Scientist: The target is an FeS cluster biogenesis domain-containing protein from Thermoactinomyces, and the binder is a nanobody. The target's sequence: MEISDLAAGKLHWLLYQEQQSENHPLGVKIVSLTSGCNSPVYALEITETDPACEQENIKGIPFMWQAGEKEWIQGLKIDYDPVRRKFSLTHQHPPRMPDCPIA
The starting nanobody: QVQLVESGGGLVQAGGSLRLSCAASRSDVRIATMGWYRQAPGKQRELVADISDGGRTNYADSVKGRFTIARDNAKNTAYLQMNSLKPEDTAVYYCNAEMKGINGPDLWGQGTQVTVSS

Structure prediction before any mutation:
Amino acid sequence: MEISDLAAGKLHWLLYQEQQSENHPLGVKIVSLTSGCNSPVYALEITETDPACEQENIKGIPFMWQAGEKEWIQGLKIDYDPVRRKFSLTHQHPPRMPDCPIA
Amino acid sequence: QVQLVESGGGLVQAGGSLRLSCAASRSDVRIATMGWYRQAPGKQRELVADISDGGRTNYADSVKGRFTIARDNAKNTAYLQMNSLKPEDTAVYYCNAEMKGINGPDLWGQGTQVTVSS
Repeated sequence: MEISDLAAGKLHWLLYQEQQSENHPLGVKIVSLTSGCNSPVYALEITETDPACEQENIKGIPFMWQAGEKEWIQGLKIDYDPVRRKFSLTHQHPPRMPDCPIA
Repeated sequence: QVQLVESGGGLVQAGGSLRLSCAASRSDVRIATMGWYRQAPGKQRELVADISDGGRTNYADSVKGRFTIARDNAKNTAYLQMNSLKPEDTAVYYCNAEMKGINGPDLWGQGTQVTVSS
């Protein structure tokens, strides 16, 4: 999993802001979403760290995800578009679904 | 992975009723809004009804008083009770879930055909 410096800086800022109102340690949870055969879409949630999740610290950010999803998460690239104020989550080498005609 | 599982469509005579269901495949995800959109052939997709995690509902004018949306947050499941169905309600109904994530993506179901015969 890769994260750009801009996305990392934005996540650090968001974690800092959210931590001011929370007594528990926070992390960034990556939630994999699917609508059938399409490549997964991902949600980022700032939430309490969960020992049942798999975790990885990247650029000082505690990322976590549901156990068993590491193969999907490993190829993930996280970037931030400061003009649109949006994160982008993409695969460098997306998983291939043979003969899957969903667009 | 999380997906939406839809059920409850089909063929019904005018004046009849159907109940649509839409469940997220896991309950450990946070969903802000669940709802249905519909698309008839040659028409744009339109909102039918949605419901927030706090229970606030919104309905299209064309379905007010006939359709009722409800949600079970513990199961991440929404229900659309469709009463007094009309031929103009004929469409593909798509479940939608608006995620609570900081990047805010939507998750869509594959769609359920509802056909109302006269």
What makes this site hard?

Colleague: It mixes two kinds of surface. Target strands offer greasy side chains, such as L33, V41, L44 and F87, next to exposed backbone that wants hydrogen bonds. Around them sit charged and polar residues: K29, E45, Q66, E69. A binder has to cover the first without leaving the second unpaired. Numbering simply counts along each chain. Every pose and every effect here is computed; no binding has been measured.

Scientist: Start in CDR3 with I102W. What does I102 touch, and does a larger aromatic help?

Colleague: The template has no confident pose, so I102 can't be assigned contacts. The predicted effect on binding is about neutral, and the template stays as it is. W102 has no trustworthy pose either, so the contacts explain nothing.

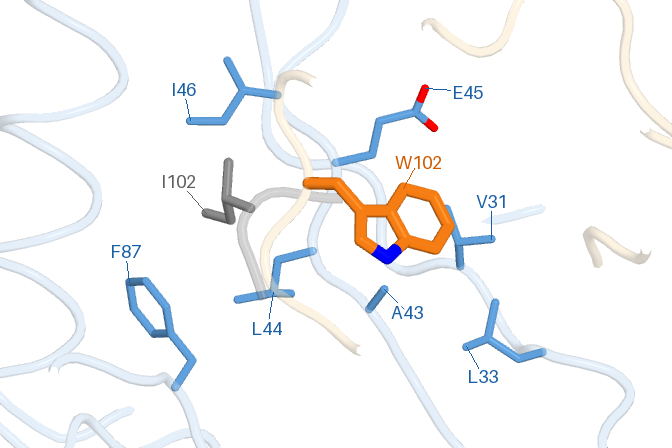
Close-up of I102W, with the old side chain in gray, the new one in orange and target residues V31, L33, A43, L44, E45, I46 and F87 in blue. The close-ups each come from a single predicted structure, whose polar contacts are dashed; some don't hold up in repeat predictions, and the text doesn't count them.

Scientist: Two positions along in CDR3, G104R replaces a residue with no side chain by a long, positive one. G104 has no dependable contacts to compare. What happens?

Colleague: This variant is predicted to strengthen binding by a large margin, so R104 joins the template. Oddly, R104 makes no steady contact with the target, so the contacts don't explain the gain. The new template does have a modelled pose, and its contacts can now be discussed.

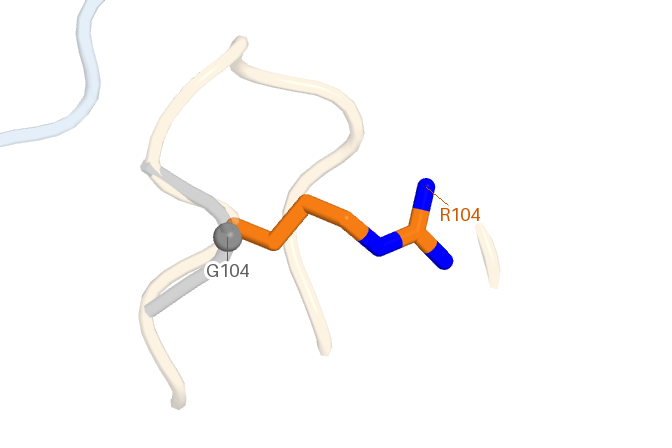
Close-up of G104R, with no target residue near enough to be drawn.

Scientist: In that pose, D28 in CDR1 forms a salt bridge with target K29. What does D28V do?

Colleague: Binding is predicted to weaken greatly, and D28 stays. The variant has no confident pose. Probably valine, being uncharged, leaves K29 without its partner.

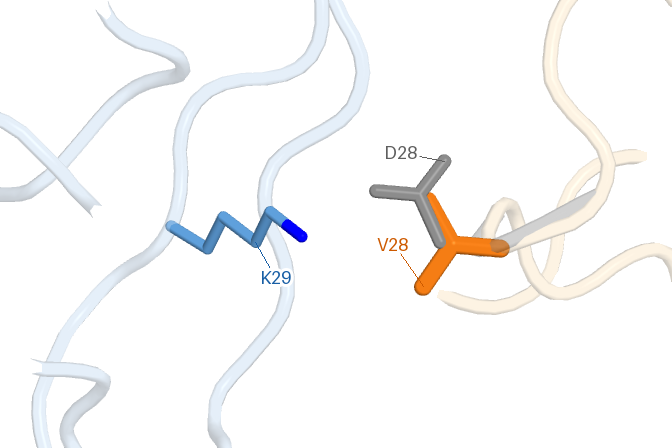
Close-up of D28V laid onto the template's pose, with target residue K29.

Scientist: Next, R26M and D28T together. R26, also in CDR1, hydrogen-bonds to target Q66 and lies against it, though it also sits near the like-charged K29. D28 still has its salt bridge.

Colleague: The predicted effect is strongly negative, so neither mutation is kept. No reliable pose replaces the old one. Both charged side chains become neutral, which may be the trouble, but this variant can't divide the blame.

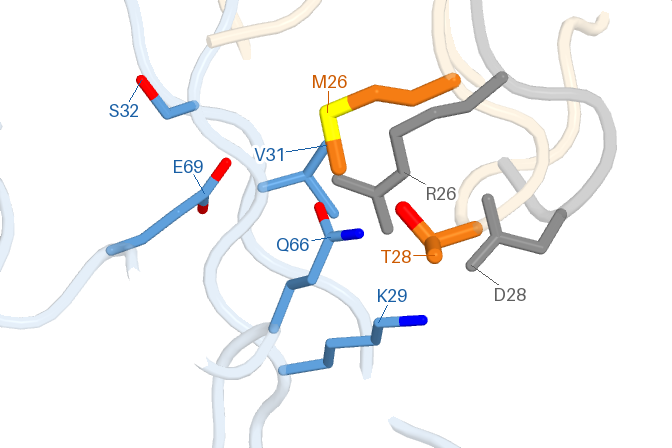
Close-up of R26M and D28T laid onto the template's pose, with target residues K29, V31, S32, Q66 and E69.

Scientist: Then take R26 alone: R26I swaps the arginine that holds Q66 for a branched, greasy residue.

Colleague: Predicted binding drops a great deal, and the template keeps R26. The new pose is not dependable, but isoleucine's side chain cannot hydrogen-bond to Q66, a likely part of the loss.

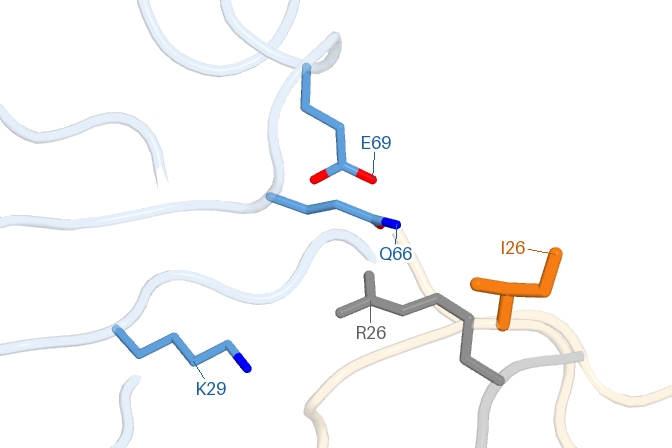
Close-up of R26I laid onto the template's pose, with target residues K29, Q66 and E69.

Scientist: R26T keeps some polarity at that Q66 contact, in a much shorter side chain. Is that enough?

Colleague: No, this one too is predicted to weaken binding greatly, and it is dropped. T26 has no confident pose. Threonine can hydrogen-bond, so polarity alone doesn't seem to suffice; its short reach and missing charge are plausible reasons.

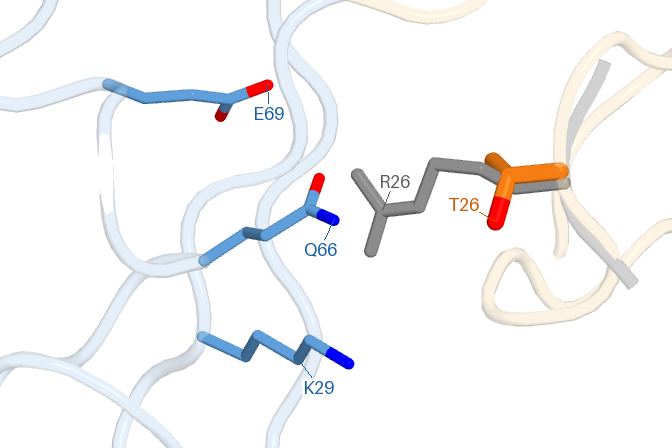
Close-up of R26T laid onto the template's pose, with target residues K29, Q66 and E69.

Scientist: What about R26S with D28N? Both new residues are polar and uncharged, replacing the Q66 contact and the K29 salt bridge.

Colleague: A large predicted loss, so the template is unchanged. The pose is again unreliable. Asparagine is close to aspartate in size but lacks its charge, which fits a need for charge near K29, although R26S changes at the same time.

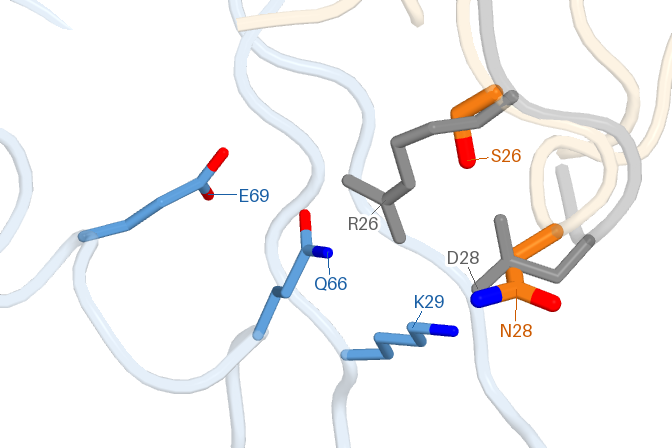
Close-up of R26S and D28N laid onto the template's pose, with target residues K29, Q66 and E69.

Scientist: D28E, then, keeps the negative charge facing K29 and lengthens the side chain.

Colleague: Even so, binding is predicted to weaken by a wide margin, and D28 remains. There is no confident pose for E28. Charge by itself is evidently not enough in these predictions; the extra length may not fit.

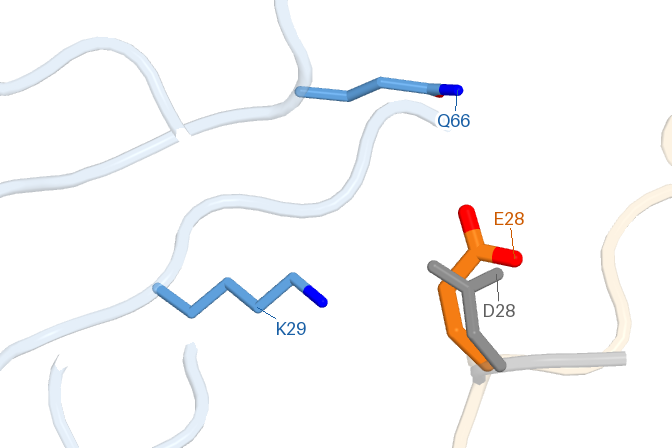
Close-up of D28E laid onto the template's pose, with target residues K29 and Q66.

Scientist: Now R26H plus L107W. L107, late in CDR3, rests on target L33 and T34, while R26 still holds Q66.

Colleague: The predicted effect is heavily negative, and both mutations are set aside. Neither new residue has a dependable pose. Histidine is shorter than arginine and tryptophan far bulkier than leucine, so either could be at fault.

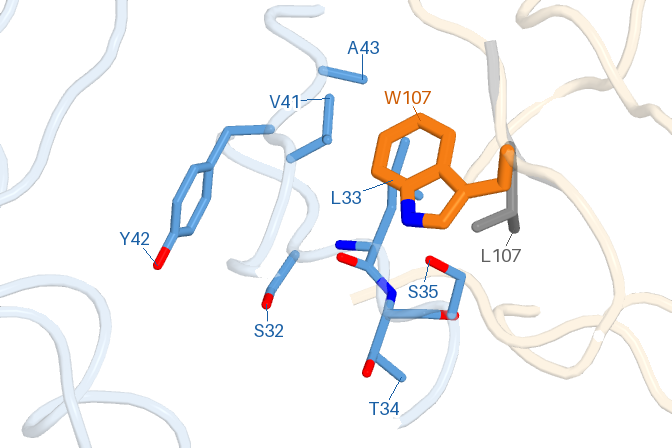
Close-up of L107W laid onto the template's pose, with target residues S32, L33, T34, S35, V41, Y42 and A43.

Scientist: R26Y with D28L puts an aromatic where R26 meets Q66 and a greasy residue where D28 meets K29.

Colleague: Binding is predicted to be far weaker, so the template stands. The variant's pose can't be trusted. Both charges are gone, a probable contributor, but the two effects can't be separated.

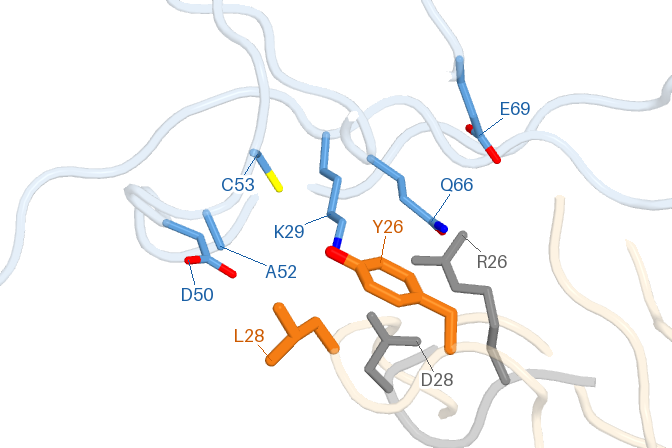
Close-up of R26Y and D28L, with target residues K29, D50, A52, C53, Q66 and E69.

Scientist: L107G isolates the position that covers L33 and T34, by removing its side chain.

Colleague: That alone is predicted to cost a great deal of binding, and L107 is retained. G107 has no confident pose. The likely reason is that glycine has no side chain to cover L33.

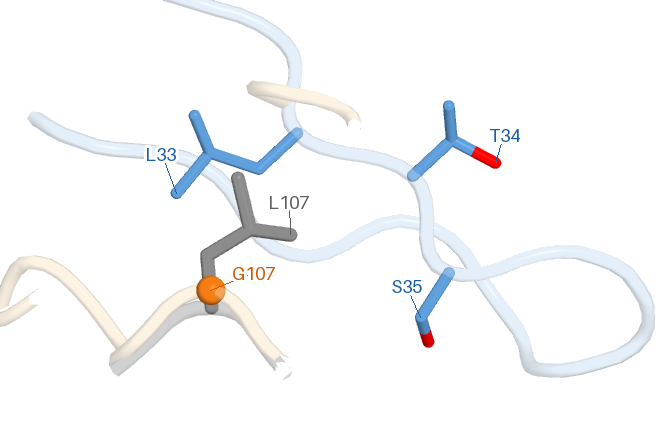
Close-up of L107G laid onto the template's pose, with target residues L33, T34 and S35.

Scientist: And L107D, which gives L33 and T34 a side chain again, but a charged one?

Colleague: Also a large predicted loss, and also not carried forward. The pose is unreliable here too. A negative charge is a poor match for greasy L33, which probably matters.

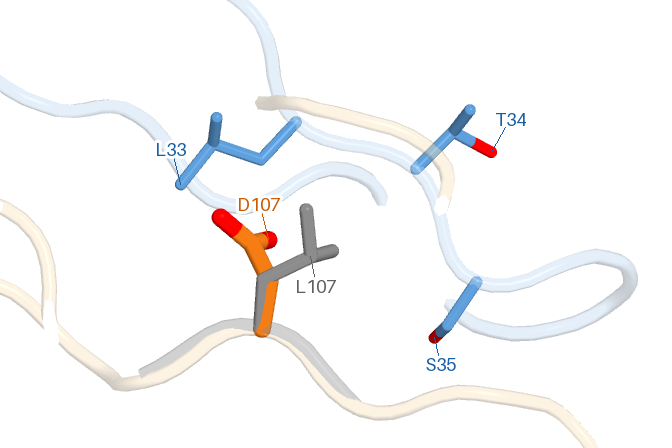
Close-up of L107D laid onto the template's pose, with target residues L33, T34 and S35.

Scientist: In mid-CDR3, N103's side chain hydrogen-bonds to the backbone of target Y42 and L44, and it packs against A43 and L44. Consider N103K.

Colleague: It is predicted to weaken binding severely, so N103 stays. This time there are contacts to read. K103 packs on A43 and hydrogen-bonds to the backbone of F87 instead, while the whole pose shifts. Q1 loses its hydrogen bond to S32, and D28 its salt bridge with K29. Lysine's greater length may force that shift.

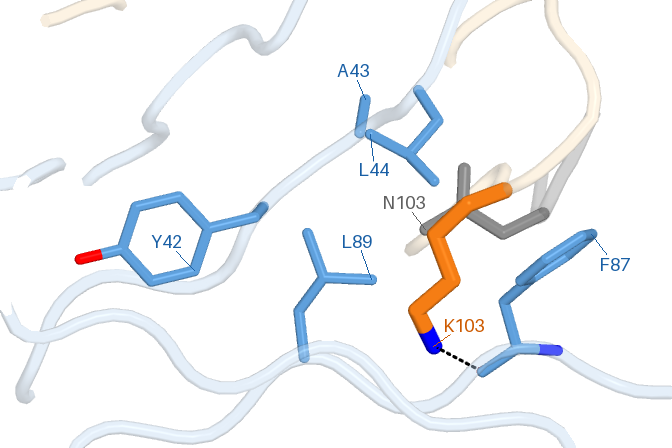
Close-up of N103K, with target residues Y42, A43, L44, F87 and L89.

Scientist: R26N and G101A come as a pair. R26 holds Q66; G101, in CDR3, only grazes L44 and E45.

Colleague: Predicted binding falls sharply, and neither is adopted. No confident pose emerges. Asparagine is polar but shorter than arginine and uncharged, in line with the other losses at R26. What G101A contributes can't be told from this pair.

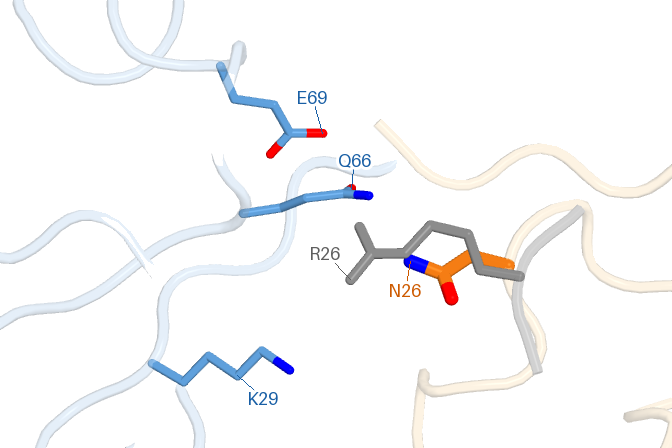
Close-up of R26N laid onto the template's pose, with target residues K29, Q66 and E69.

Scientist: R30K with P105V changes one residue in each loop. R30 in CDR1 hardly meets E45 and I46, while P105 in CDR3 packs on L33, V41 and A43.

Colleague: This variant is predicted to strengthen binding, by a clear but not huge step, and both mutations enter the template. K30 now packs on E45, hydrogen-bonds to it through its own backbone, and hydrogen-bonds to T47. V105 keeps V41 and A43 but gives up L33. R26 loses its hydrogen bond to Q66. The new contacts at K30 may explain the gain, but the pair doesn't show which mutation matters.

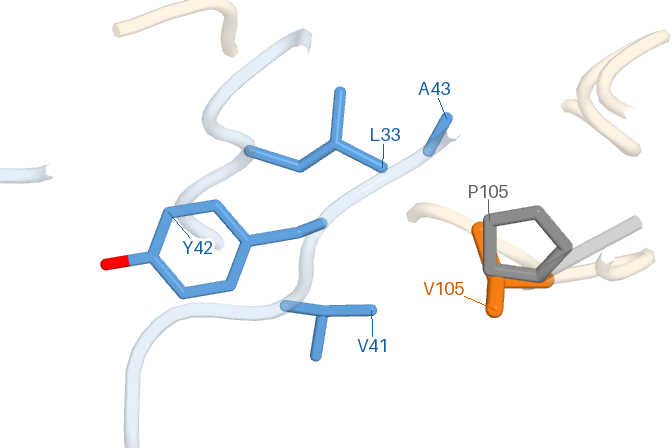
Close-up of P105V, with target residues L33, V41, Y42 and A43.

Scientist: In this template R26 forms a salt bridge with E69 and still packs on Q66, and N103 keeps its earlier contacts. What do R26S and N103V do together?

Colleague: Together they are predicted to weaken binding greatly, so both are rejected. The new pose is not reliable. Serine can't pair with E69's charge, and valine's side chain can't hydrogen-bond to the backbone of Y42 and L44; either loss could count.

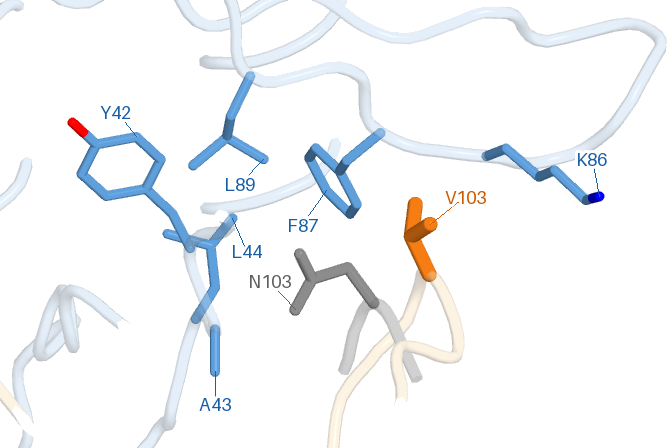
Close-up of N103V laid onto the template's pose, with target residues Y42, A43, L44, K86, F87 and L89.

Scientist: G101A by itself, then. G101 still only skims L44 and E45, and the mutation adds a single methyl group.

Colleague: The predicted effect is positive, a clear gain, and A101 joins the template. It now packs on A43, while N103 gives up its own packing there. A small greasy contact is a plausible source of the improvement.

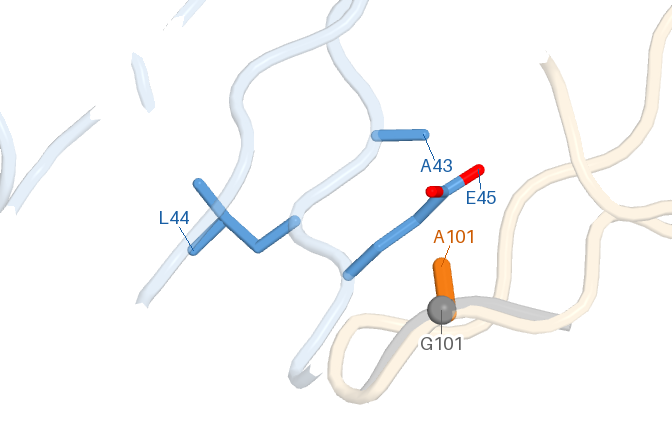
Close-up of G101A, with target residues A43, L44 and E45.

Scientist: N103F with L107E? N103 hydrogen-bonds to the backbone of Y42 and L44 and packs on L44 and F87; L107 packs on L33.

Colleague: Binding is predicted to be much weaker, and the template holds. Neither new side chain has a confident pose. Phenylalanine's side chain can't replace asparagine's hydrogen bonds, and glutamate puts charge against L33, so both may hurt.

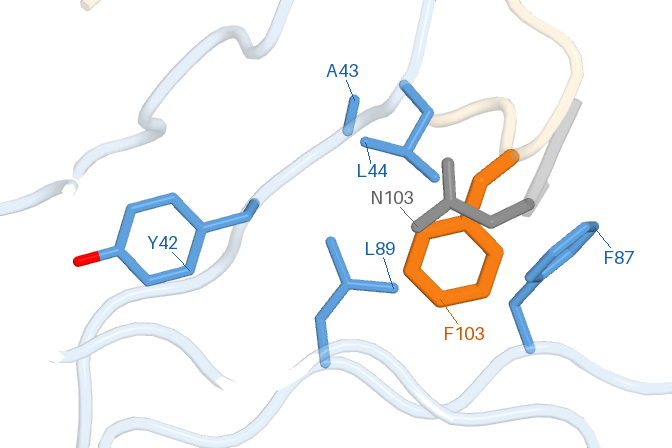
Close-up of N103F, with target residues Y42, A43, L44, F87 and L89.

Scientist: Which design is best overall, then?

Colleague: The template after G101A. It carries G104R, R30K, P105V and G101A, and is predicted to bind far better than the start, with a moderately confident interface. Its sequence: QVQLVESGGGLVQAGGSLRLSCAASRSDVKIATMGWYRQAPGKQRELVADISDGGRTNYADSVKGRFTIARDNAKNTAYLQMNSLKPEDTAVYYCNAEMKAINRVDLWGQGTQVTVSS

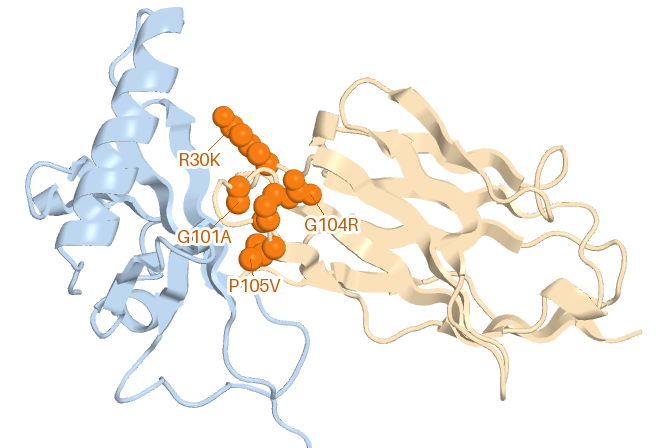
The whole final complex, with the target in pale blue, the binder in pale orange and the side chains that differ from the start as orange spheres.

Scientist: What does this target want from a binder?

Colleague: The predictions favor charge at two CDR1 positions. Position 26 wants arginine, near Q66 and E69: isoleucine and threonine each fail alone, and every other replacement fails in company. Lysine is untested there. Position 28 wants aspartate for K29; neither valine nor the longer glutamate will do.

In CDR3, position 107 wants a mid-sized greasy side chain on L33. Glycine and aspartate fail alone, while tryptophan and glutamate were tried only in pairs. Position 103 wants asparagine, whose side chain reaches the backbone of Y42 and L44. Lysine fails alone, and valine and phenylalanine fail alongside other changes.

Small greasy residues suit the ground near A43: alanine at 101, and perhaps valine at 105, though that came with K30. I102 covers L14, L44, I46 and F87 in the final model, but its one replacement was tried before there was a pose to trust. At the framework end, Q1, V2 and Q3 line S32 and T34, and were never varied. R104 helps for reasons the contacts don't show.

So the predictions favor keeping the charged pairs and the greasy core together, and avoiding neutral residues at 26 or 28 and charge at 107. Whether any of these designs really binds is still unknown.